# A nanobody against a gammaproteobacterial ABM domain protein

The target, an ABM domain-containing protein from Gammaproteobacteria: MIIVHGTFPIRSEVRDDAISLMREMVMASRSEHGCVSYEFYVGLTDPNTLLLFQEWESVEALQGHYETDHMEDFLKALPEVLDGEISTRRYEVCSSQDDELDEEDDLMAPPSTPERKDRIIH

The starting nanobody (VHH): QVQLQESGGGLEQPGGSLRLSCATSGVIPRIFFEGWYRQAPGKQRELVATFGVDDDPLYADFVEGRFTISRDNAKNTVYLQMNGLRPEDTAVYYCHALVLDLERPALGAYWGQGTQVTVSS

The predicted pose of the binder on its target:
Amino acid sequence: MIIVHGTFPIRSEVRDDAISLMREMVMASRSEHGCVSYEFYVGLTDPNTLLLFQEWESVEALQGHYETDHMEDFLKALPEVLDGEISTRRYEVCSSQDDELDEEDDLMAPPSTPERKDRIIH
Amino acid sequence: QVQLQESGGGLEQPGGSLRLSCATSGVIPRIFFEGWYRQAPGKQRELVATFGVDDDPLYADFVEGRFTISRDNAKNTVYLQMNGLRPEDTAVYYCHALVLDLERPALGAYWGQGTQVTVSS
């Protein structure tokens, strides 16, 4: 699984246009094969910096995302709403067993859920 | 790794002209837009001019038709022709590129080191 997040500083004067652009991008991206999650979030201390958080099943799915028509449309519109540098980071989640545990085991009911206290911070 | 290098800054008189250059080097995947920002002392960095994906130029309102952005794809170079210079144009000018690397894949923003433009008052 691939996790990507990035920050998008937007011009306050065109905030409504920026939100509309990003909403369209979210809706289009969520329909793609291999998209696990895709959403923009507003920063609490800098509300004109938006965080994009996305999860993809594979590198191939992420490759496909960058080749879509809606990605090209998004990138064409970005200069008009952007107020600075975009920052991105990519993470590869390595798990051979967890990828197969999509069991929404509603049998997660009582017998196996351990209670755990938080660790003491030193 | 994409590298951007600005040149062409300097000292000029009001009403004078300068031509800034931004050479792009390294492995160059797809550049979606490339252009110019500036930062005057005590001010935030602001967009001056940029090309988008369709090579349609976008200018900040303060440019008022005085600057022209152009591109030489054979040299991987973007230019800013600055005419009618004013003391208010005094700033460090930065080249900026938004780049899509399909092989990583990744979207990244790159900046040059800046070139000083000074217009005497």

The site examined here spanned target helices (V59 to E67 and E72 to P79), strands (V4 and I86 to R90) and a loop (L82 to E85). All structures and binding effects described here were computed, not measured.

Residues are numbered sequentially along each chain, not by an antibody scheme. Every replacement was in the binder, and each trial was compared with the parent sequence, the best design up to that point. The starting nanobody could not be placed reliably on the target.

## The binder's CDR loops

Trial 1, T50→V + L100→N + L102→K, came out behind in the prediction. It removed a CDR2 hydroxyl and made two CDR3 leucines polar. Neither version had a dependable pose, so no contact could explain the loss.

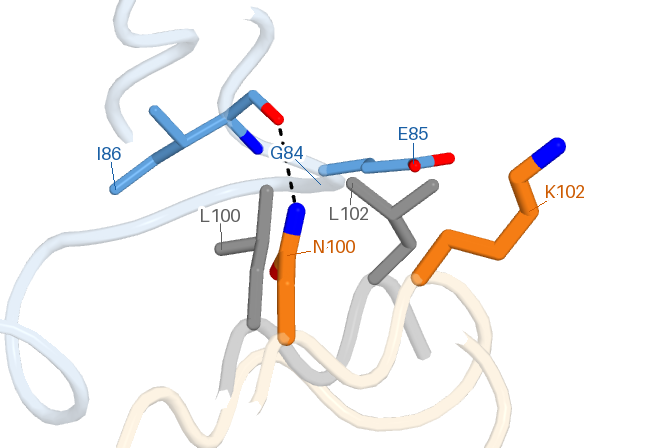
L100→N and L102→K near target G84, E85 and I86, with the old binder laid onto the new pose (old side chains gray, new orange, target residues blue). Only one of the repeated predictions is pictured each time, with dashes for its possible hydrogen bonds; the text goes by what most predictions agree on, which may be fewer bonds.

With F32→M + L100→E + L107→F in trial 2, predicted affinity was lower. CDR1 lost an aromatic ring, while CDR3 gained a ring and a negative charge. The pose remained uncertain, and their effects could not be separated.

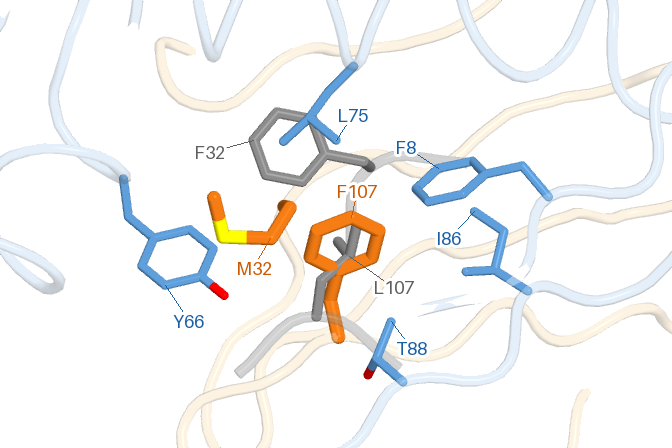
L107→F and F32→M with target F8, Y66, L75, I86 and T88.

Trial 3, G52→F, was predicted to diminish binding. A flexible CDR2 glycine became a bulky aromatic residue, but the model could not establish what the ring touched.

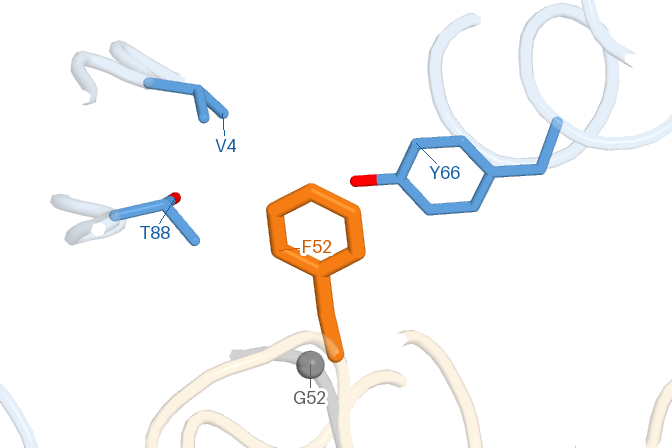
G52→F with target V4, Y66 and T88, the old binder laid onto the new pose.

In trial 4, T50→L left predicted affinity about the same. A larger, nonpolar side chain in CDR2 did not settle the pose, and it was not kept.

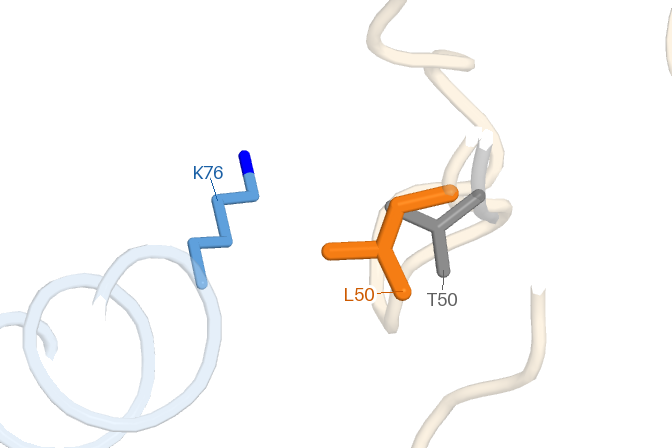
T50→L with target K76, the old binder laid onto the new pose.

Trial 5, F33→Y + D54→Q + P105→L, came out roughly level in the prediction. It added a CDR1 hydroxyl, removed a CDR2 charge and freed the CDR3 backbone from a proline. No reliable interface emerged, and the parent sequence stayed.

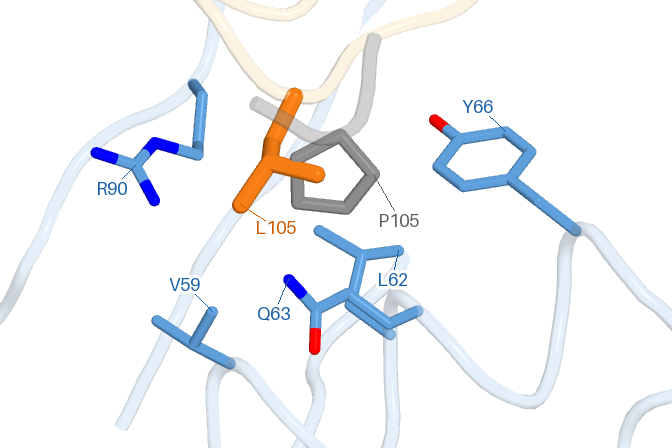
P105→L with target V59, L62, Q63, Y66 and R90.

## Binder position 54 and the middle of CDR3

For D54→W in trial 6, predicted affinity was lower. A small CDR2 acid became a large aromatic residue, with no trustworthy contacts for either.

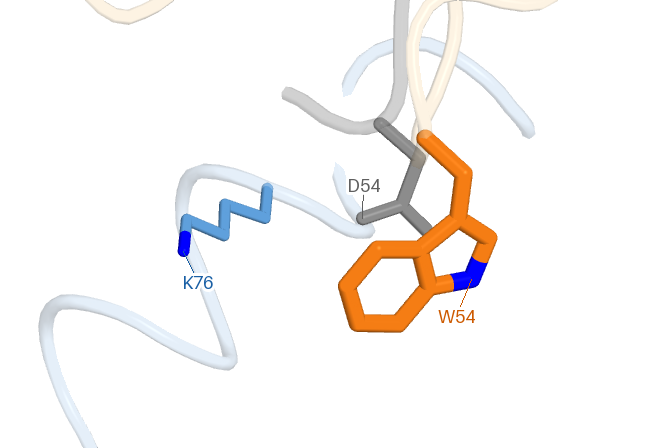
D54→W with target K76, the old binder laid onto the new pose.

Trial 7, L102→E, also came out behind in the prediction. As in trial 1, this CDR3 leucine became charged, but without a settled pose the cause remained unknown.

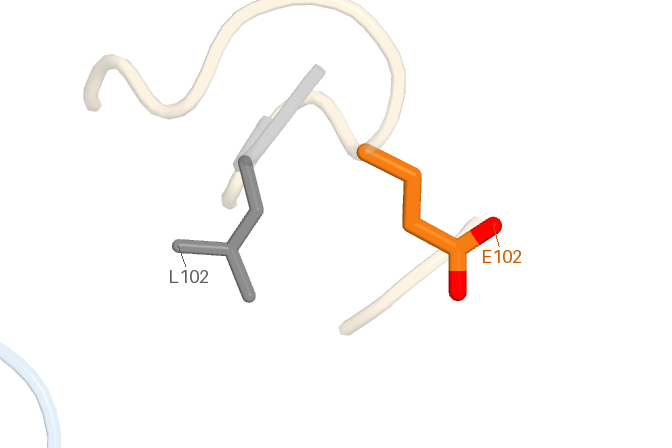
L102→E, the old binder laid onto the new pose, with no target residue close enough to draw.

In trial 8, F33→T + R104→S + P105→N was predicted to diminish binding. Small polar residues displaced a CDR1 ring and CDR3's arginine and proline. The binder's placement was still unresolved.

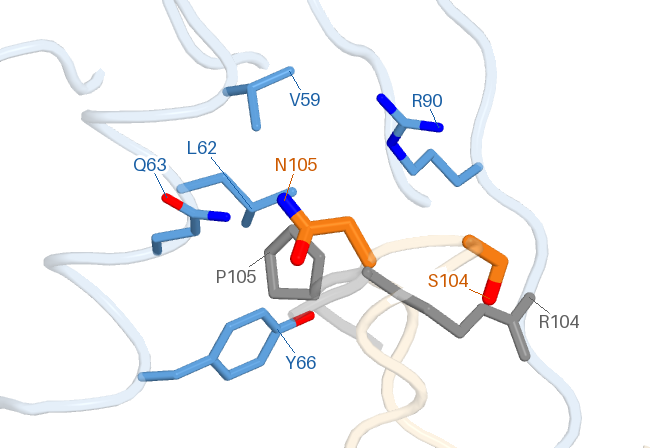
P105→N and R104→S with target V59, L62, Q63, Y66 and R90.

Trial 9, R30→N + F33→Y + L58→Q, made little difference to predicted affinity. Neutral polar groups in CDR1 and CDR2 brought no dependable pose, so the starting nanobody remained the parent sequence.

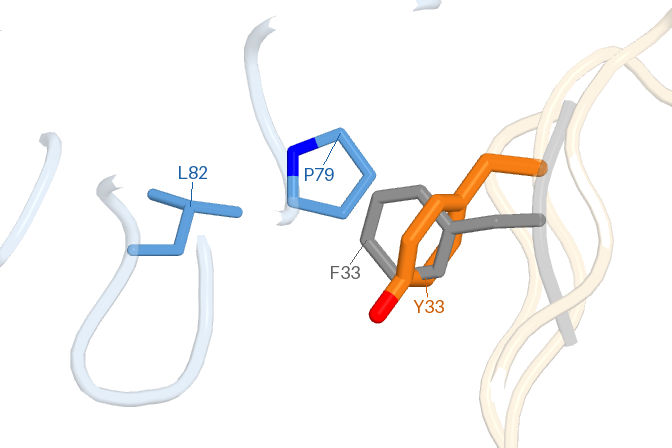
F33→Y with target P79 and L82.

With D54→F + L98→P + L100→V, trial 10 fell behind in the prediction. It put a ring in CDR2 and both constrained and trimmed CDR3. There were no reliable contacts to interpret.

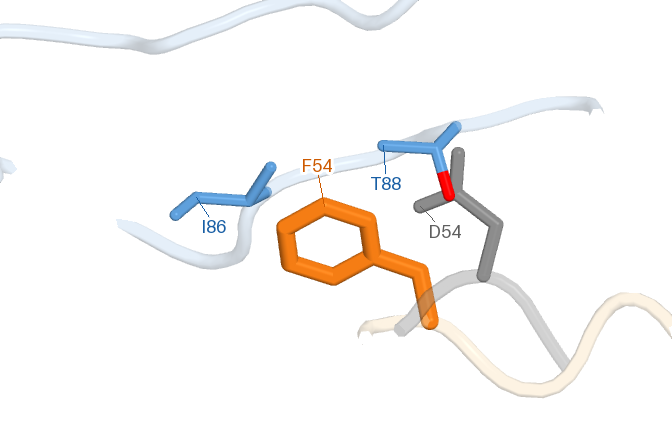
D54→F with target I86 and T88, the old binder laid onto the new pose.

Trial 11, L58→H + P105→L + A106→L, came out ahead in the prediction and became the parent sequence. The binder now had a defined pose. In CDR3, L105 rested against target L62, Q63 and Y66 and made a backbone hydrogen bond with Y66. Binder L106 lay against target strand residues V4, T88, R89 and R90, while H58 in CDR2 made no consistent contact.

The adjacent leucines plausibly anchored the loop across helix and strand, since even polar residues such as arginine offer nonpolar carbon to pack against. No replacement could take sole credit, however, and P105→L had brought no gain with different partners in trial 5.

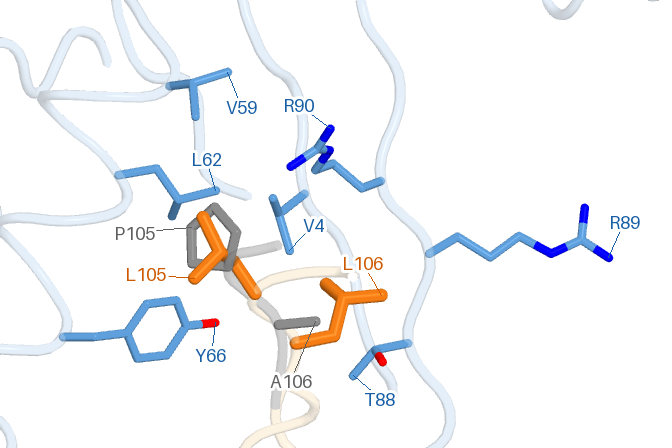
P105→L and A106→L with target V4, V59, L62, Y66, T88, R89 and R90.

For trial 12, L98→I + L105→I + Y110→F, predicted affinity was lower, and these CDR3 replacements were dropped. Binder L98 had contacted target L75, L78 and P79, whereas I98 reached only L75. Binder I105 kept the leucine's packing partners but lost the hydrogen bond with target Y66. Position 110 only grazed target E85 in either form.

The pose shifted too. Binder F33 met target K76, binder Y37 met target P79, and binder E103 gained a backbone hydrogen bond with target Q63. Meanwhile, binder L106 left target R89 and R90, and binder L107 lost its backbone hydrogen bond with target T88. The loosened hold on the strand may have outweighed the gains.

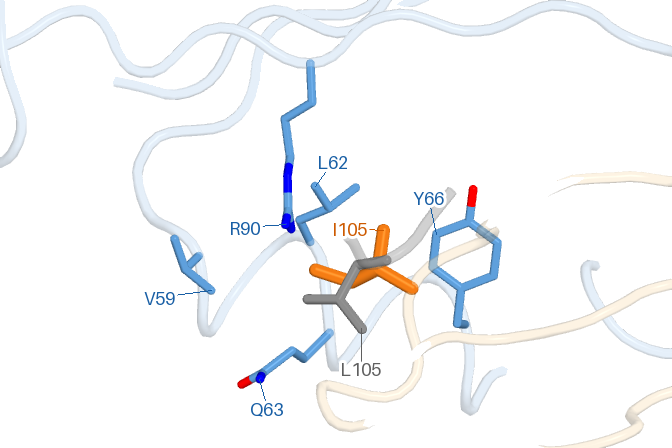
L105→I with target V59, L62, Q63, Y66 and R90.

## The target helix from E72 to P79

Trial 13, V53→K, left predicted affinity essentially unchanged and was not kept. Both CDR2 side chains lay against target E72 and K76. The lysine gained no salt bridge with E72, and the one between binder D54 and target K76 disappeared. Added positive charge seemed to offer little beside this mixed-charge pair.

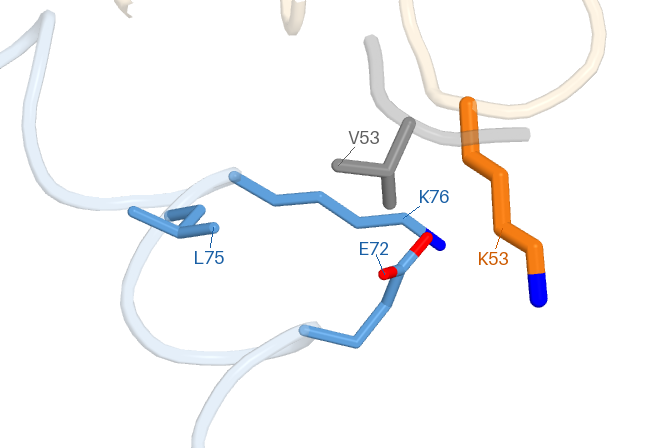
V53→K with target E72, L75 and K76.

In trial 14, G52→F was predicted to boost binding greatly and was carried forward. The glycine had made no stable contact, but the phenylalanine packed against target E72, L75 and K76, where a leucine and the carbon stems of charged residues could accommodate a ring. Binder D55 took over from D54 in the salt bridge with target K76, and binder R30 formed one with target E67.

The same replacement had come out behind in trial 3. A likely reading is that the ring helped only once the replacements of trial 11 had positioned CDR2 beside this helix.

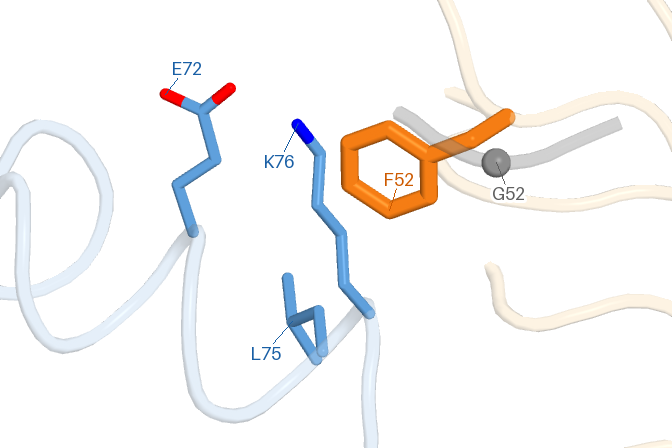
G52→F with target E72, L75 and K76.

Trial 15, L98→I alone, raised predicted affinity and was kept. The isoleucine retained the leucine's contacts with target L78 and P79 but gave up L75, so the contacts did not explain the gain. Its earlier branching may have fitted better with binder F52 now covering target L75. In trial 12 it had lacked F52 and come with other replacements, so that loss could not be assigned to it.

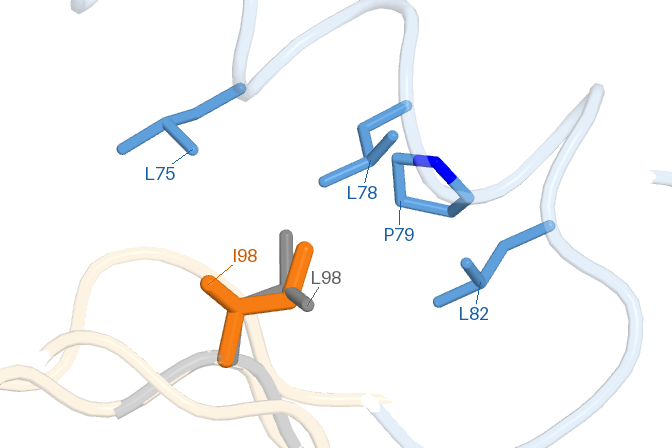
L98→I with target L75, L78, P79 and L82.

## The whole interface

The best design carried G52→F + L58→H + L98→I + P105→L + A106→L. Its predicted affinity was far higher than the starting nanobody's, and its interface was modelled with confidence.

Its sequence: QVQLQESGGGLEQPGGSLRLSCATSGVIPRIFFEGWYRQAPGKQRELVATFFVDDDPHYADFVEGRFTISRDNAKNTVYLQMNGLRPEDTAVYYCHAIVLDLERLLLGAYWGQGTQVTVSS

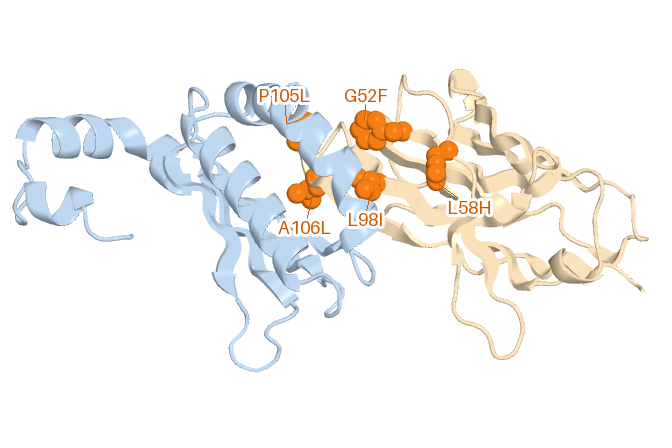
The final complex, with the target pale blue, the binder pale orange and side chains that differ from the start as orange spheres.

The predictions favored broad nonpolar coverage of the target helices. Binder F52 covered target E72, L75 and K76, while binder F32 and F33 met target L75 and P79, respectively. Aliphatic CDR3 residues did the rest: I98 on target L78 and P79, L100 on target Y66, L107 on target Y66 and L75, and L105 on target L62 and Q63.

Along the target's strand and loop, the favored design combined packing with backbone hydrogen bonds. Binder L106 lay on target T88 to R90, and binder R104, L107, A109 and framework W111 bonded with target R90, T88, I86 and E85, respectively. Salt bridges joined binder R30 to target E67 and binder D55 to target K76, although D55 also sat near the like-charged target E72.

The predictions argued against changes that pull CDR3 off the strand and, on the starting sequence, against a charge at binder position 102 or an aromatic ring at 54. They favored keeping leucines at 105 and 106, with phenylalanine at 52 and isoleucine at 98 added once that pose was in place.